The target is the bacterial mitomycin resistance protein: MNPDKVDRSRVSTHTDLPNIGKAGAKDLELLGIHTPEQLKSQCPFEMYARLCQQTATRHDPCVIDVFISITRFINGEAPRPWWAYTAERKQVLQDKQ

The starting nanobody, numbered sequentially along its chain: EVQLLESGGGEVQPGGSLRLSCAASGFTFRTSFMSWYRQAPGKQREWVSTILPNGTTYYAESVKGRFTISRDNAKNTLYLQMSSLRAEDTAVYYCAKHEFIESSDGDSYEEKIYWGQGTLVTVKP

Backbone model:
Amino acid sequence: MNPDKVDRSRVSTHTDLPNIGKAGAKDLELLGIHTPEQLKSQCPFEMYARLCQQTATRHDPCVIDVFISITRFINGEAPRPWWAYTAERKQVLQDKQ
Amino acid sequence: EVQLLESGGGEVQPGGSLRLSCAASGFTFRTSFMSWYRQAPGKQREWVSTILPNGTTYYAESVKGRFTISRDNAKNTLYLQMSSLRAEDTAVYYCAKHEFIESSDGDSYEEKIYWGQGTLVTVKP
């Protein structure tokens, strides 16, 4: 759903979450996440790693930003577009050899 | 080479406590994304906890409030303090290092997980 249209009091299914459409809802189901409430204890970076493993596919890095947005939202942060988290994702994942 | 060596496993009564340690070498520990996983006999390996370089922590719902992940960057050591242990916590516990390598075309990550050998935790019924 467009983050600007998200109503926290009406969130019941995955597509009620910010930045989540049909494809995102399917990805959450593949991860064993069946309700938005289950996101409260999830690590967005571990979710991305698990999604790549389970699908045997490399996913776009913005998928991490989407997972940050929904885990932050379910834990009380205001709904934001996924690109608001790109800088944070890059900071966390900059592993210097 | 990346090396992870777990220790601190053992037998404990229900409600007891254990501290697991993971000695790390062969990489820059302080900037690394570190996790604990566990695997009970005949089950799939499951995620337990993660600590980010900035100190942010995450816990699986099943261990939240009972387990504490921490790191000591001076000793290159990851910890898992376990308390209020239950029979369902019986498993081999694995230290893990996550690595995300940006693909050469820049449109994905190649993720890798490096595993330790594991340390057995047994909670007697």

All structures and binding effects here are computed predictions, not measurements.

The first variant, S108N, changes a CDR3 serine of the binder that rests against the target's Arg58. Relative to the starting design, S108N makes the predicted interaction neither stronger nor weaker. Asn108 only grazes target Arg58, His59 and Pro61, while binder Ile113 gains contact with target Gln53. The starting sequence remains the working design.

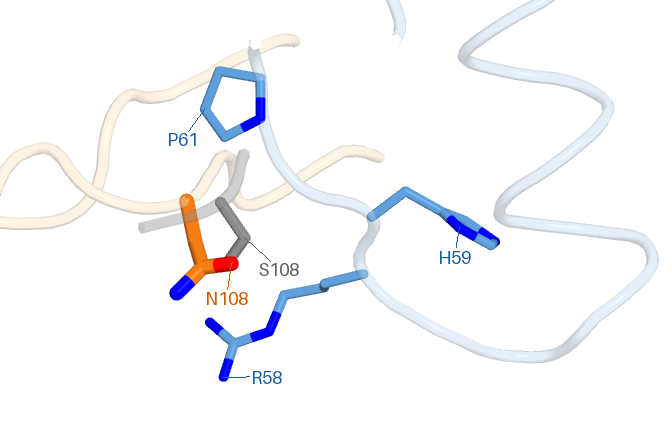
S108N near target Arg58, His59 and Pro61, with the old side chain gray, the new one orange and target residues blue. Throughout, dashed lines are the polar contacts of just the one model drawn; the text goes by what most predictions agree on, which may be fewer bonds.

Y58V replaces a CDR2 tyrosine that lies against target Cys43 and Pro44. Applied to the working design, it is predicted to disfavor binding strongly. The variant cannot be placed reliably on the target, so its contacts are unknown, but valine is probably too short to cover the surface that the ring does. Tyr58 stays.

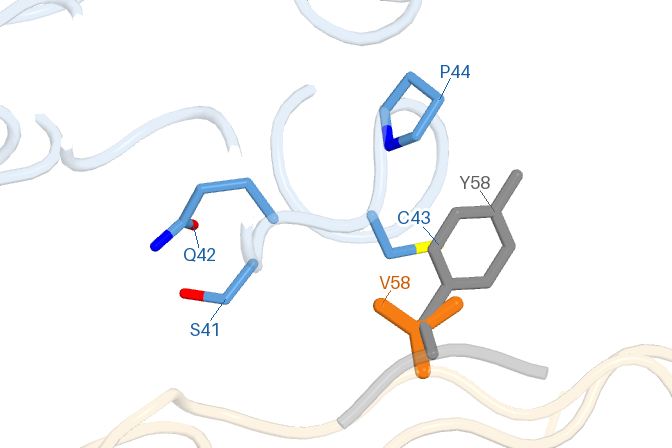
Y58V with target Ser41, Gln42, Cys43 and Pro44.

S108E puts an acid in place of the serine beside target Arg58. Set against the working design, the variant is indistinguishable in predicted binding. Glu108 forms a salt bridge with Arg58, and binder Ile113 again meets target Gln53. The cost of taking water away from both charges may cancel their attraction. The change is not kept.

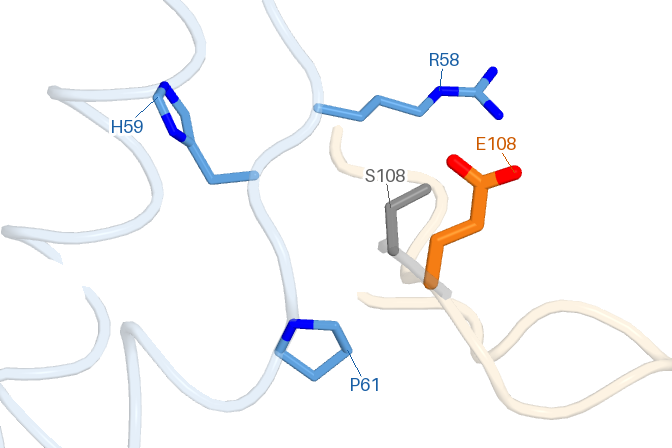
S108E with target Arg58, His59 and Pro61.

E111V changes a CDR3 glutamate that contacts target Ala49. Should the binder carry it, its affinity is expected to rise. Val111 nestles against target Tyr48, Ala49 and Cys52 and makes a backbone hydrogen bond to Gln53, although binder Tyr109 loses its packing against target Arg89. A compact nonpolar side chain likely suits this largely hydrophobic patch better than a carboxylate. E111V joins the working design.

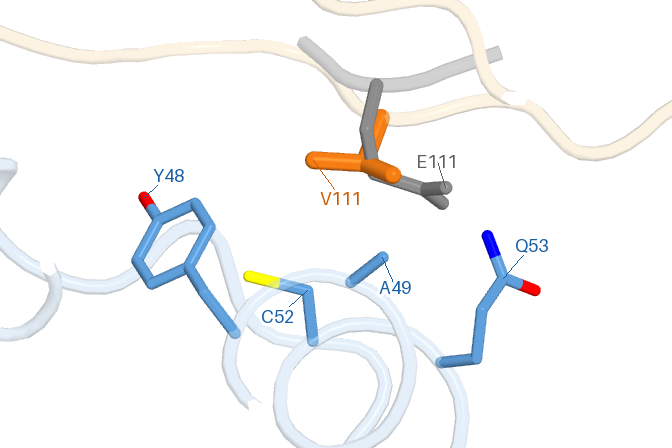
E111V with target Tyr48, Ala49, Cys52 and Gln53.

F33L alters a CDR1 phenylalanine that touches target Phe45, Val92 and Leu93. For this variant, the predicted affinity improves. Leu33 keeps only Phe45, but binder Trp47, Phe100 and Tyr109 gain packing against target Cys43, Ile64 and Tyr48, respectively, while Phe100 leaves target Ala49. The smaller side chain may let the surrounding aromatics settle more closely. F33L is carried forward.

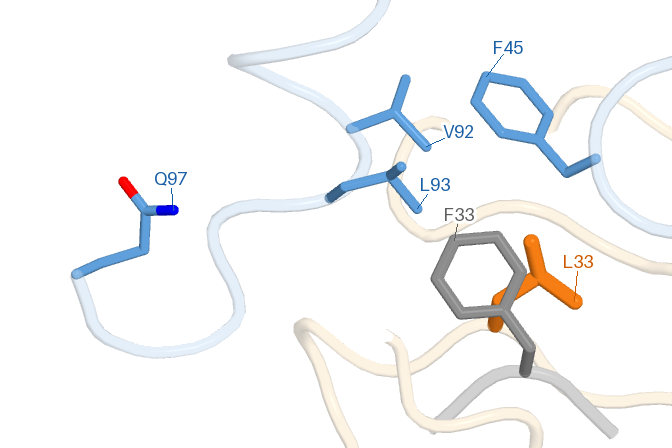
F33L with target Phe45, Val92, Leu93 and Gln97.

I113V shortens a CDR3 isoleucine that just brushes target Gln53. The modelled interface binds no differently. Val113 has no lasting contact with the target, and binder Glu110 loses its packing against target Arg58, which suggests that neither contact contributes much. Ile113 stays.

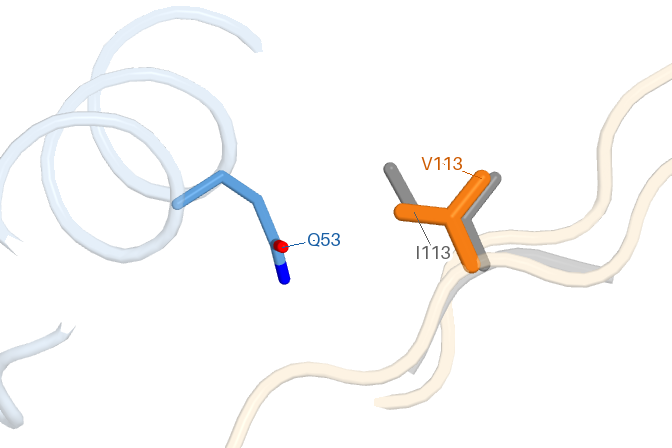
I113V with target Gln53.

T50R replaces a CDR2 threonine that sits against target Cys43. Relative to the working design, it makes the predicted interaction far weaker. No dependable model of the complex emerges. A long, charged arginine plausibly does not fit the space that threonine occupies, and the change is dropped.

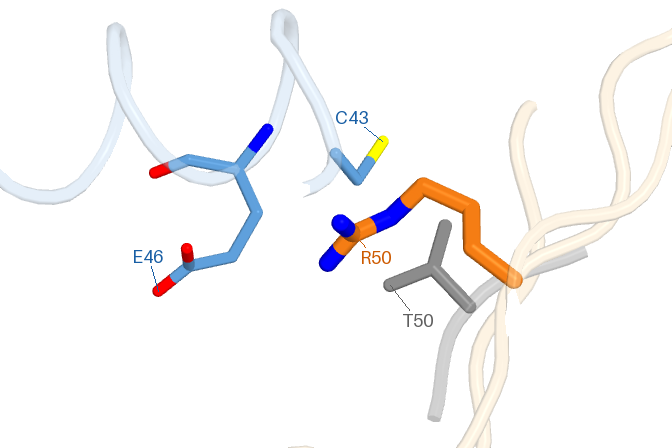
T50R with target Cys43 and Glu46.

F100L changes a CDR3 phenylalanine lying among target Phe45, Tyr48, Ile64 and Leu93. Applied to the working design, it disfavors binding in the prediction. Leu100 retains Tyr48 and Leu93 but loses the other two, so the larger ring seems necessary to span this hydrophobic patch. Phe100 is retained.

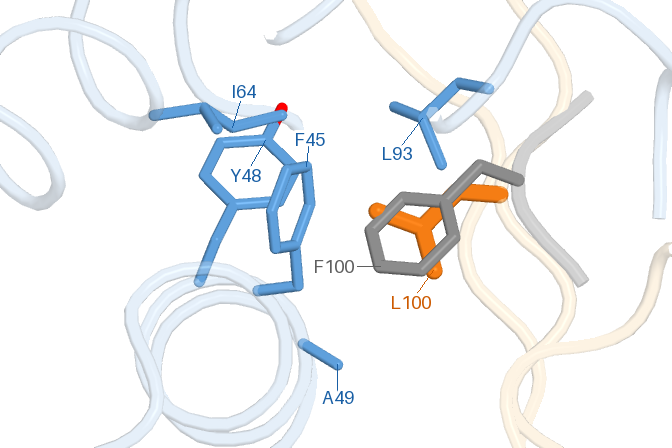
F100L with target Phe45, Tyr48, Ala49, Ile64 and Leu93.

S104P changes a CDR3 serine that has no persistent target contact. Compared with the working design, the variant's computed binding is indistinguishable. Pro104 also stays clear of the target, and the loop apparently tolerates its restricted backbone without profiting from it. Ser104 stays.

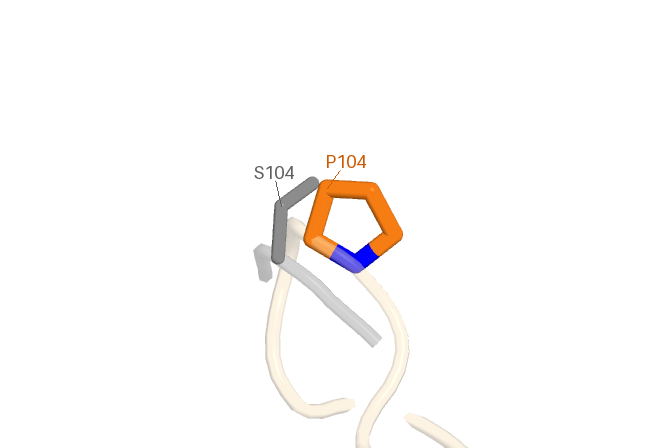
S104P, with no target residue close enough to be drawn.

Y59L replaces a CDR2 tyrosine in glancing contact with target Ser41. Should the binder carry it, its affinity is expected to hold steady. Leu59 touches Ser41 just as lightly, consistent with a peripheral position. Binder Glu110 and Val111 lose packing against target Arg58 and Cys52, respectively, at no evident cost. The change is not adopted.

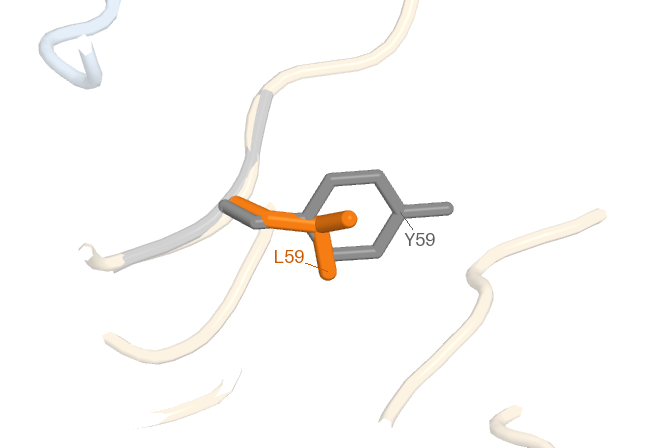
Y59L, with no target residue near enough to be shown.

H98Y changes a CDR3 histidine that skims target Glu46 and Ala49. For this variant, the computed affinity improves. Tyr98 rests against Ala49, and binder framework residue Lys64 gains a hydrogen bond to the backbone of target Lys40. Meanwhile, binder Tyr37 loses its hydrogen bond to target Glu46, and Val111 its packing against target Cys52. The larger ring may fill the space over Ala49 better, though with several contacts shifting the cause is uncertain. H98Y enters the working design.

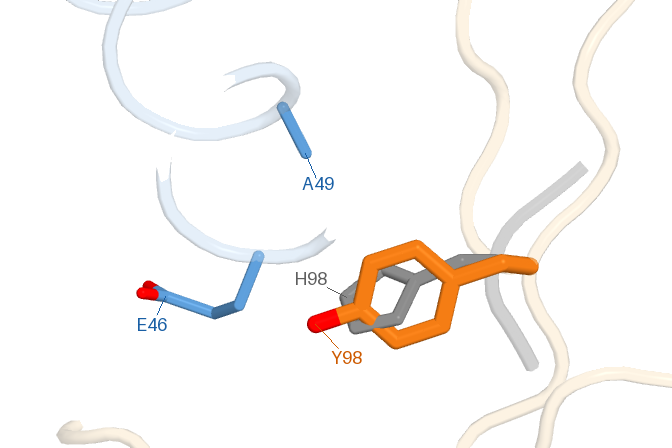
H98Y with target Glu46 and Ala49.

D107R reverses the charge of a CDR3 aspartate at the fringe of target His59, Asp60 and Pro61. The interface is predicted to bind no differently. Arg107 makes the same faint contacts and forms no salt bridge with Asp60, so it probably lies too loosely against this loop for charge to matter. Asp107 stays.

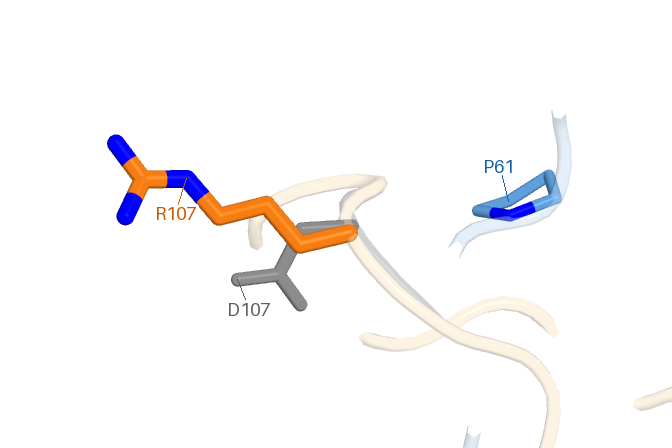
D107R with target Pro61.

T31N replaces a CDR1 threonine that leans on target Gln94 and hydrogen-bonds to it. Relative to the working design, it leaves the modelled interaction neither stronger nor weaker. Asn31 loses the hydrogen bond and only brushes target Val92 and Gln94. Water may satisfy the glutamine about as well as threonine does. The change is set aside.

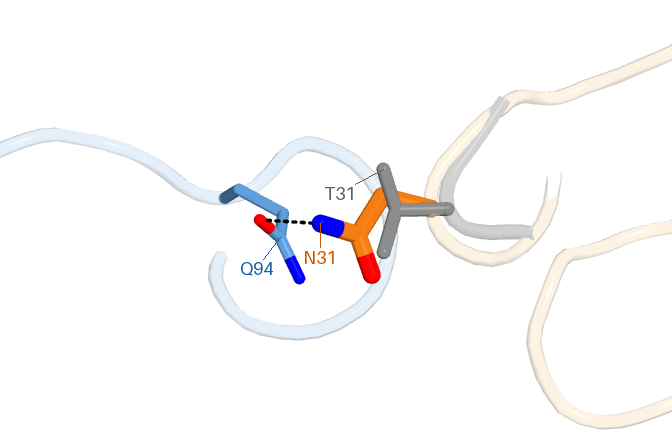
T31N with target Gln94.

S108F puts an aromatic ring at the CDR3 position where serine meets target Arg58. Applied to the working design, it is predicted to be binding-neutral. Phe108 lies against the same arginine and finds no further partner, which may be why its bulk adds nothing. Ser108 remains.

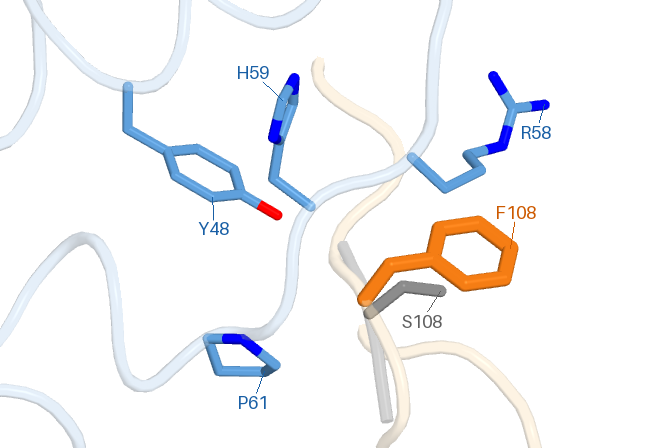
S108F with target Tyr48, Arg58, His59 and Pro61.

D107H changes the CDR3 aspartate that lightly touches target His59, Asp60 and Pro61. Set against the working design, the variant shows indistinguishable predicted binding. His107 keeps the same marginal contacts, again suggesting that this position is insensitive to side-chain chemistry. It is not carried forward.

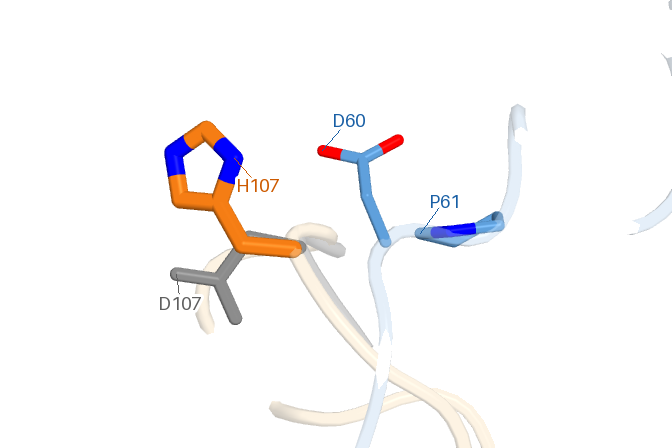
D107H with target Asp60 and Pro61.

T31S removes a methyl group from the CDR1 threonine that contacts and hydrogen-bonds to target Gln94. Should the binder carry it, its predicted affinity will hold steady. Ser31 lets go of Gln94 and merely grazes target Val92. As with asparagine, the hydrogen bond appears dispensable. Thr31 stays.

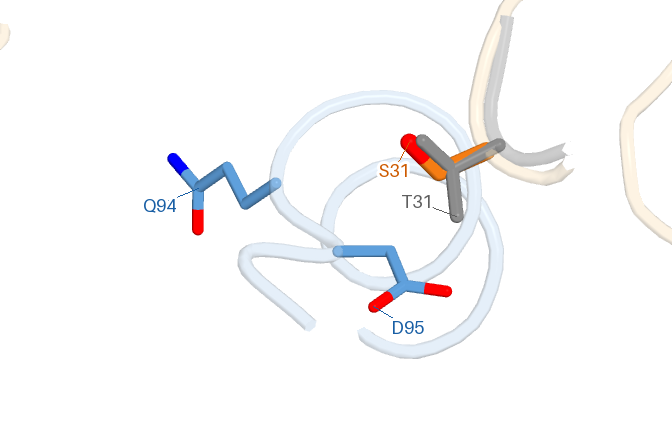
T31S with target Gln94 and Asp95.

The best design overall combines E111V, F33L and H98Y. It is predicted to bind far better than the start, and its interface is modelled with confidence.

Its sequence: EVQLLESGGGEVQPGGSLRLSCAASGFTFRTSLMSWYRQAPGKQREWVSTILPNGTTYYAESVKGRFTISRDNAKNTLYLQMSSLRAEDTAVYYCAKYEFIESSDGDSYEVKIYWGQGTLVTVKP

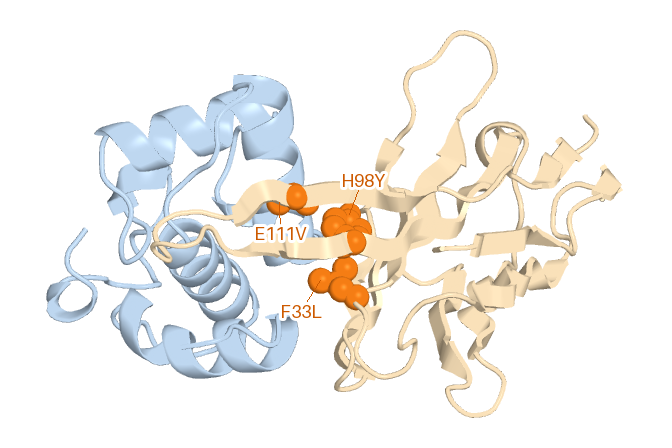
The whole final complex, with the target pale blue, the binder pale orange and the side chains of Leu33, Tyr98 and Val111 as orange spheres.

The predictions favor a binder that covers the target's helical, largely hydrophobic surface with nonpolar and aromatic side chains of well-matched size. In CDR3, phenylalanine is preferred to leucine at position 100, where it spans target Phe45, Tyr48, Ile64 and Leu93. Around target Ala49, valine is preferred to glutamate at binder position 111, and tyrosine to histidine at 98. Binder Tyr109, never varied, lies across target Tyr48, Pro61, Ile64 and Leu93 and hydrogen-bonds to Arg89 and Asp95. Larger is not always better: beside target Phe45, leucine outperforms phenylalanine at binder position 33.

Around target Cys43 and Pro44, the models favor an aromatic Tyr58 and a small Thr50 in CDR2, with the untested binder residues Trp47 and Leu52 adding contacts nearby. The changes to avoid are a long, charged residue at position 50 and smaller aliphatic replacements for the rings at 58 and 100. The substitutions tried at binder positions 31, 59, 104, 107, 108 and 113 leave predicted binding about the same, even when they add a salt bridge or remove a hydrogen bond.